# A minibinder for a Moraxella UPF0125 protein

Let's begin with a tyrosine. It sits on a strand of our target, the UPF0125 protein SAMN02745664_10185 from Moraxella cuniculi, with small hydrophobic residues and charged side chains nearby. Every structure and outcome we discuss comes from computation rather than measurement.

Here is the target: MRISVACVTADLQQYYTELDLAVGATIYEALLATGWLDDAKFADFATWCVQNRTNEPNHKAWRVGIFSQKKRLDTPLAEGDRVEIYRPLNIEPMAKRKALSKKSRSERS

And here is the starting binder, 70 residues long: SKDEMLEAMAEELLEKYKVAAKRGMSAYDFIIDQYLKISPEELTEESKRELLGIAYVKLVVYAAERKKQQ

Computed backbone of the complex, before any changes:
Amino acid sequence: MRISVACVTADLQQYYTELDLAVGATIYEALLATGWLDDAKFADFATWCVQNRTNEPNHKAWRVGIFSQKKRLDTPLAEGDRVEIYRPLNIEPMAKRKALSKKSRSERS
Amino acid sequence: SKDEMLEAMAEELLEKYKVAAKRGMSAYDFIIDQYLKISPEELTEESKRELLGIAYVKLVVYAAERKKQQ
């Protein structure tokens, strides 16, 4: 069963992978298979996943779903499903940096 | 609901990104440009951060899928 997993972090990092999973695998099993939960930057997310493994969707801190719909982490996956992980972006520092770079290019020309 | 509104807005941003991506714009640059364009009168800062998170993951998926087709 071929699955894709996409994640964006609050600091605008992008993670994407594709997985081959056994038929009947859940969202949580897909998250484990990415290997991302072993990285220190995902420690809070990994803890959140364990705490919410069988809970109704309560995705204030982290949003996990399939095709833009929030799902329980124990939801079985289907062929071609896309697991999406995101949270509110802390985008202002990056926007400030881009505005400064744009100003420099204008002054250069 | 708020969630449904933000999802609809994020889908609109994805459609705009599909056009911009043809011109070589990255998902990163596009999402930052949208942040700068959305006025405080349209959305609060909190709502902008939420919207752009939803949109950004959609853009990442689109970009990855587009690369596979090339």

That tyrosine is Tyr86. The binder's third helix crosses it and the neighboring strands, the second helix meets the target's Leu12 and Ile91, and the first reaches Ser68 and Lys70. Replacements are always in the binder, and each trial is compared with the reference, the best design so far.

## G53I/Y56I/K58Y

We start in the third helix. Gly53 grazes the target's Val8, Tyr86, Arg87 and Leu89. Tyr56 rests against Val8, Leu12, Gln14 and Leu89, hydrogen-bonding to Gln14 and the Leu12 backbone, while Lys58 hydrogen-bonds to Ser68. Computed binding goes down sharply. No reliable pose emerges, and we cannot single out a cause.

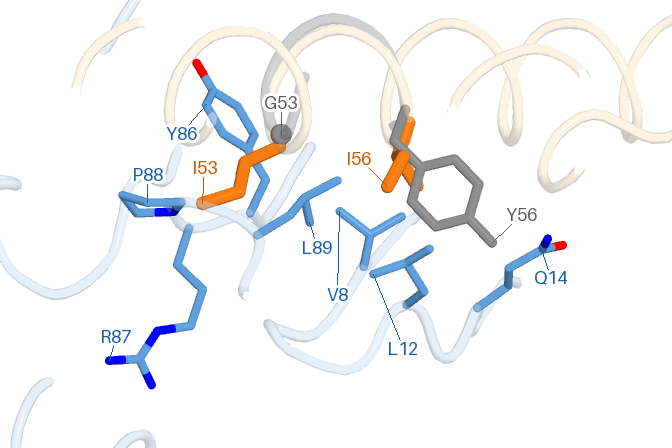
Y56I and G53I overlaid on the earlier pose near Val8, Leu12 and Tyr86, with old side chains gray, new ones orange and target residues blue. In every panel, a dashed line is a polar contact in that particular model; a bond that most other predictions lack is treated as absent in the text.

## E50D

The binder's Glu50 leans on the target's Pro88. Shortening it is predicted to be harmless, with no real gain. Asp50 forms a salt bridge with Arg63 instead, apparently an even trade.

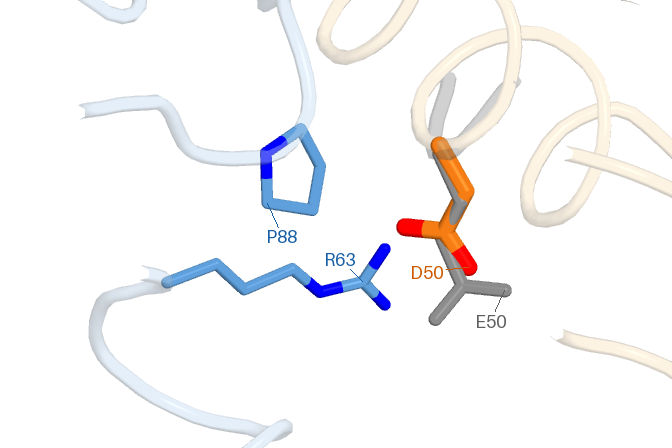
E50D with the target's Arg63 and Pro88.

## G53N

Now Gly53, lightly touching the target around Tyr86, changes alone. The variant scores below the reference. Asn53 contacts Tyr86 and Leu89 and hydrogen-bonds to the Arg87 backbone, but the binder's Arg49 loses Pro88 and Leu89, including a backbone-to-backbone hydrogen bond. A side chain here probably pushes that loop away.

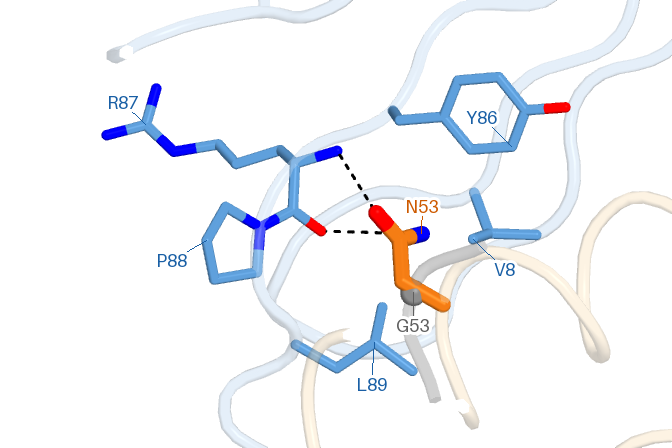
G53N beside the target's Tyr86, Arg87 and Leu89.

## I32P/Y35H

In the second helix, Ile32 touches the target's Leu12, Ile91, Ala95 and Lys98, and Tyr35 touches Ile91, Glu92 and Ala95. The pair is computed to be highly unfavorable, and the binder's placement becomes uncertain. Proline may disrupt the helix, and histidine offers less hydrophobic surface, so either could contribute.

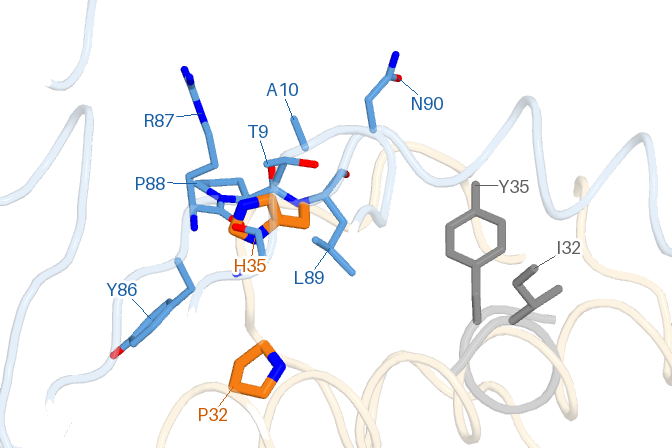
I32P/Y35H overlaid on the earlier pose near the target's Val8, Pro88 and Leu89.

## Y56L

Back to Tyr56, whose ring lies among the target's Val8, Leu12, Gln14 and Leu89. Leucine is predicted to destabilize the complex severely. It keeps Val8 and Leu89 but loses Leu12 and Gln14, hydrogen bonds included, and the binder's Ile32 slips off Leu12 and Ile91. Leucine seems too short to span this patch.

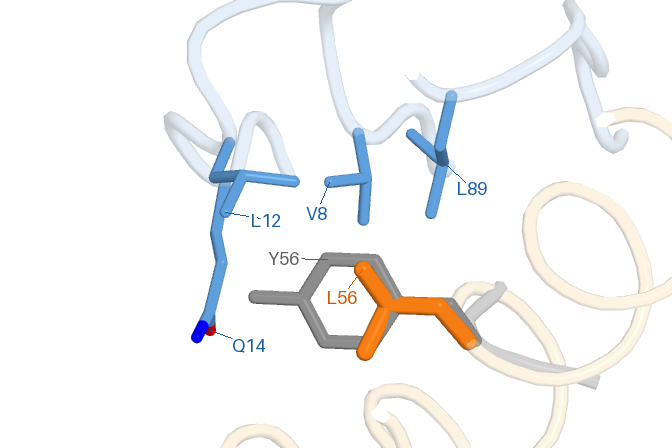
Y56L with the target's Val8, Leu12, Gln14 and Leu89.

## V61L

Further along the third helix, Val61 touches only the target's Arg82. With leucine, computed binding goes up, and this becomes the reference. Leu61 also reaches Ala6, Tyr16 and Glu84, and the binder's Lys58 gains a salt bridge with Glu84. The longer side chain likely fills space that valine leaves empty.

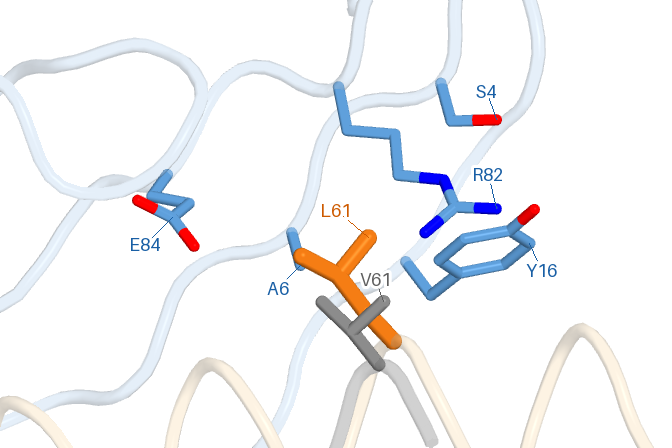
V61L among the target's Ala6, Tyr16, Arg82 and Glu84.

## V57K

One turn back, Val57 nestles against the target's Ala6, Val8, Glu84 and Tyr86. Lysine is predicted to be very harmful, leaving no trustworthy pose. Even with Glu84 nearby, a long, charged side chain presumably cannot fit this snug, largely nonpolar spot.

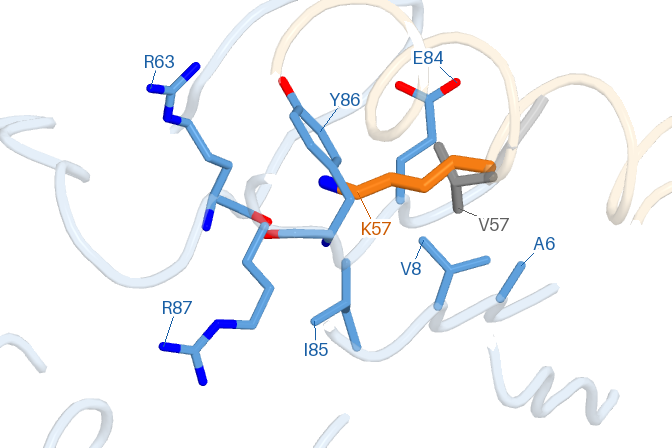
V57K overlaid on the earlier pose near the target's Ala6, Val8, Glu84 and Tyr86.

## L36E/E50D/I54R

Leu36 touches the target's Ala95, and Ile54 rests on Tyr86. In the current reference, Glu50 contacts Pro88 and already pairs with Arg63. The combination scores above the reference and takes its place.

Glu36 forms a salt bridge with Arg97, and Asp50 keeps Arg63. Arg54 stays on Tyr86, though close to the positive Arg63 and Lys70, and the binder's Asp33 loses its salt bridge with Lys98. E50D alone made little difference earlier, which points toward the other replacements without separating them.

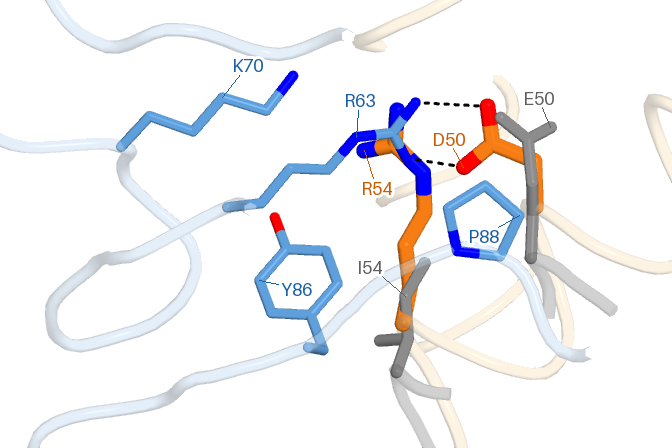
I54R and E50D with the target's Arg63, Lys70, Tyr86 and Pro88.

## Y28R/E65D

Tyr28, in the second helix, touches the target's Leu12 and Leu100, while Glu65, in the third, pairs with Arg82. Together the replacements are predicted to stabilize the complex, so we carry both forward. Arg28 keeps Leu12, Asp65 keeps Arg82, and the binder's Leu61 gains a backbone hydrogen bond with Arg82. Yet the bridge from Lys58 to Glu84 disappears, and the contacts offer no clear explanation.

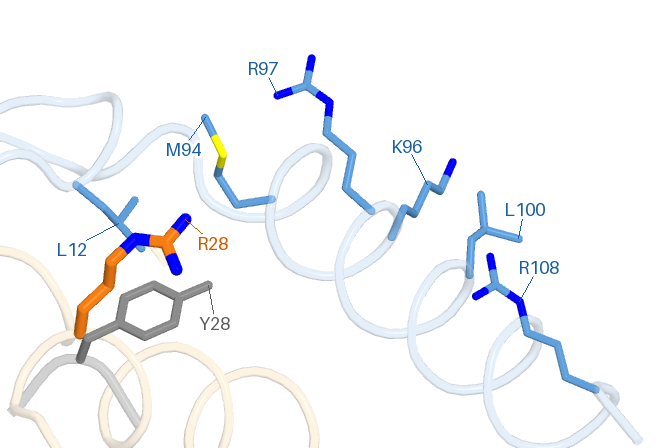
Y28R with the target's Leu12, Arg97 and Leu100.

## D65Y

What does the salt bridge from Asp65 to the target's Arg82 contribute? With tyrosine here, computed binding is essentially unchanged, and the reference stays. Tyr65 finds no steady partner, while the binder's Lys58 regains Glu84 and Lys68 settles against Glu18. The bridge appears dispensable, or else compensated.

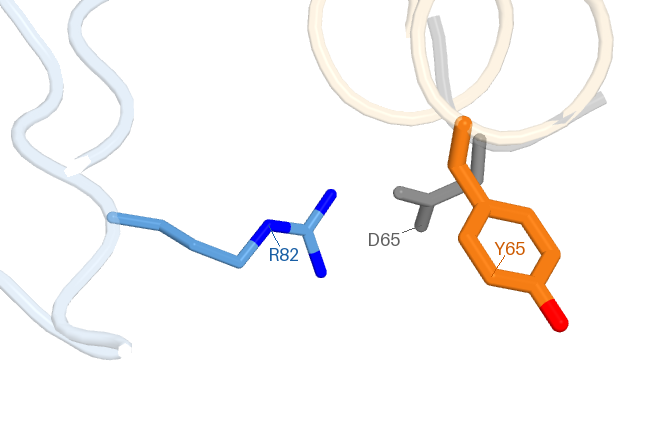
D65Y beside the target's Arg82.

## G53W/V57L

Gly53 skims the target's Tyr86, and Val57 sits against that same ring, along with Ala6, Val8 and Glu84. Enlarging both is computed to be strongly unfavorable. No dependable pose results. Crowding is plausible, but leucine's share of it is unknown.

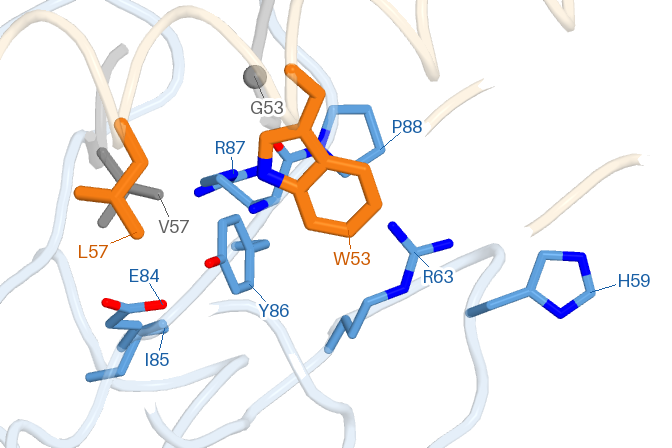
G53W/V57L with the target's Glu84, Tyr86 and Arg87.

## G53L

Next, leucine alone replaces Gly53 and its faint contacts with the target's Val8, Tyr86, Arg87 and Leu89. The design scores far below the reference. Leu53 does touch Tyr86, Arg87 and Leu89, but the binder's Arg49 again loses its backbone hydrogen bond with Leu89, and Asp3 loses Lys70. Polar or hydrophobic, a side chain here seems to act as a wedge.

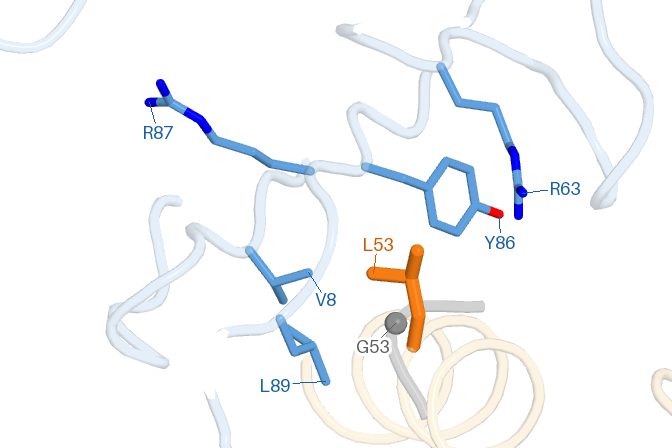
G53L beside the target's Tyr86, Arg87 and Leu89.

## R28V/D50S/G53R

Arg28 touches the target's Leu12, Asp50 pairs with Arg63, and Gly53 lies near Tyr86. Computed binding drops steeply, and the binder cannot be placed with confidence. Bulk at position 53 is the natural suspect, although the other replacements may add to the loss.

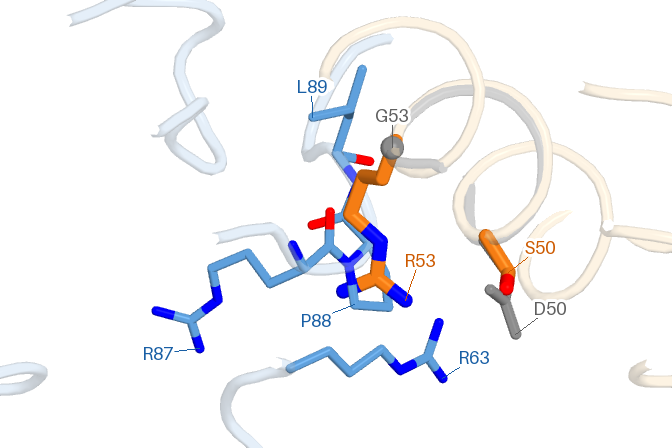
G53R and D50S overlaid on the earlier pose near the target's Arg63, Arg87 and Leu89.

## L52M/V57T/L61V

Leu52 touches the target's Leu89, Val57 sits between Ala6, Val8, Glu84 and Tyr86, and Leu61 spans Ala6, Tyr16, Arg82 and Glu84. This set is predicted to destabilize the complex greatly. Met52 adds Ile91, but the more polar Thr57 loses Ala6 and Tyr86, and Val61 retains only Arg82. Thinner packing over the strands probably explains the loss.

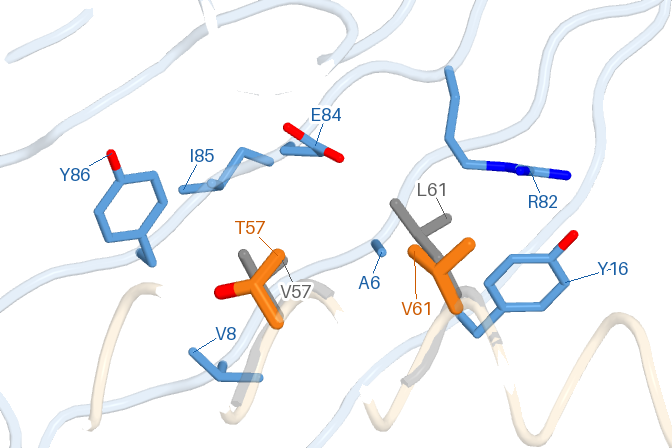
V57T and L61V with the target's Ala6, Tyr16, Arg82 and Tyr86.

## D3Y/I31V

In the first helix, Asp3 forms a salt bridge with the target's Lys70. Ile31, in the second, only brushes Leu89 and Ile91. The pair is predicted to be harmful. Tyr3 contacts His59 and Lys70 and hydrogen-bonds to the backbone of Ser68 and Lys70, while Val31 touches Leu89. The lost charge pair may matter, but neither replacement is tested alone.

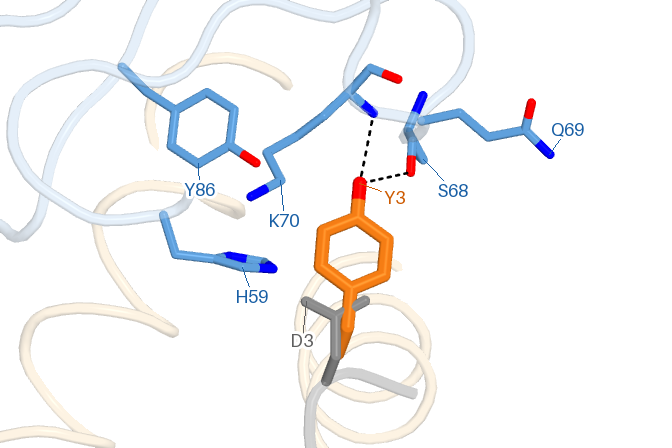
D3Y near the target's His59, Ser68 and Lys70.

## D3E/Y56F

Asp3 pairs with the target's Lys70, while Tyr56 covers Val8, Leu12 and Leu89 and hydrogen-bonds to Leu12 and Gln14. The variant scores about level with the reference, which we keep. Glu3 preserves the salt bridge, and Phe56 covers the patch, Gln14 included, without hydrogen bonds. Set beside Y56L, this suggests the ring matters more than the hydroxyl.

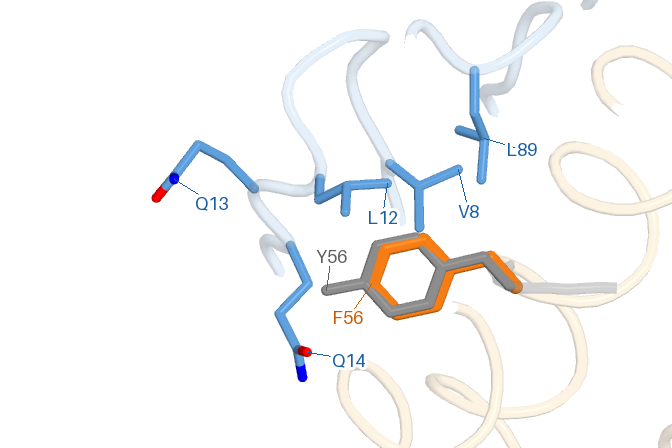
Y56F with the target's Val8, Leu12, Gln14 and Leu89.

## What this target wants

The best design carries Y28R, L36E, E50D, I54R, V61L and E65D. It scores far above the starting binder, with a confidently predicted interface.

Here is its sequence: SKDEMLEAMAEELLEKYKVAAKRGMSARDFIIDQYEKISPEELTEESKRDLLGRAYVKLVLYAADRKKQQ

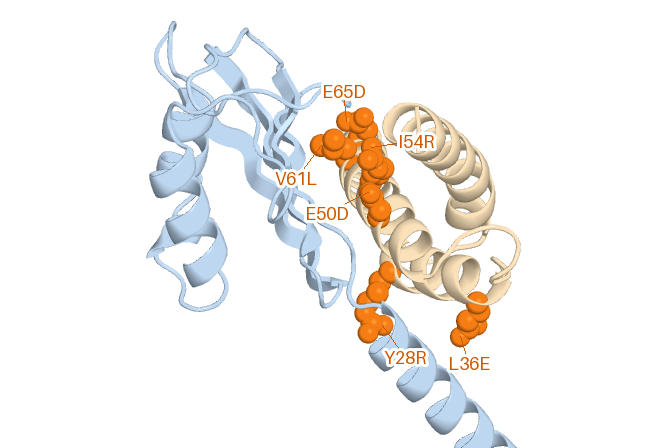
The final complex, with the target pale blue, the binder pale orange and side chains that differ from the start as orange spheres.

The predictions favor a third helix lying close against the target's strands. They favor glycine at binder position 53, apparently letting Arg49 hold the Leu89 backbone, and an aromatic ring at 56, over Val8 and Leu12. Position 57 suits compact, nonpolar valine beside Tyr86, and 61 prefers leucine, which reaches Ala6 and Tyr16.

Around that core, the favored design keeps Ile32 and Tyr35 against the target's Leu12 and Ile91, with acidic residues at 3 and 50 facing Lys70 and Arg63. Position 65 is more forgiving. The predictions argue against bulk at 53, losing the ring at 56, lysine at 57 and, more tentatively, proline in the second helix.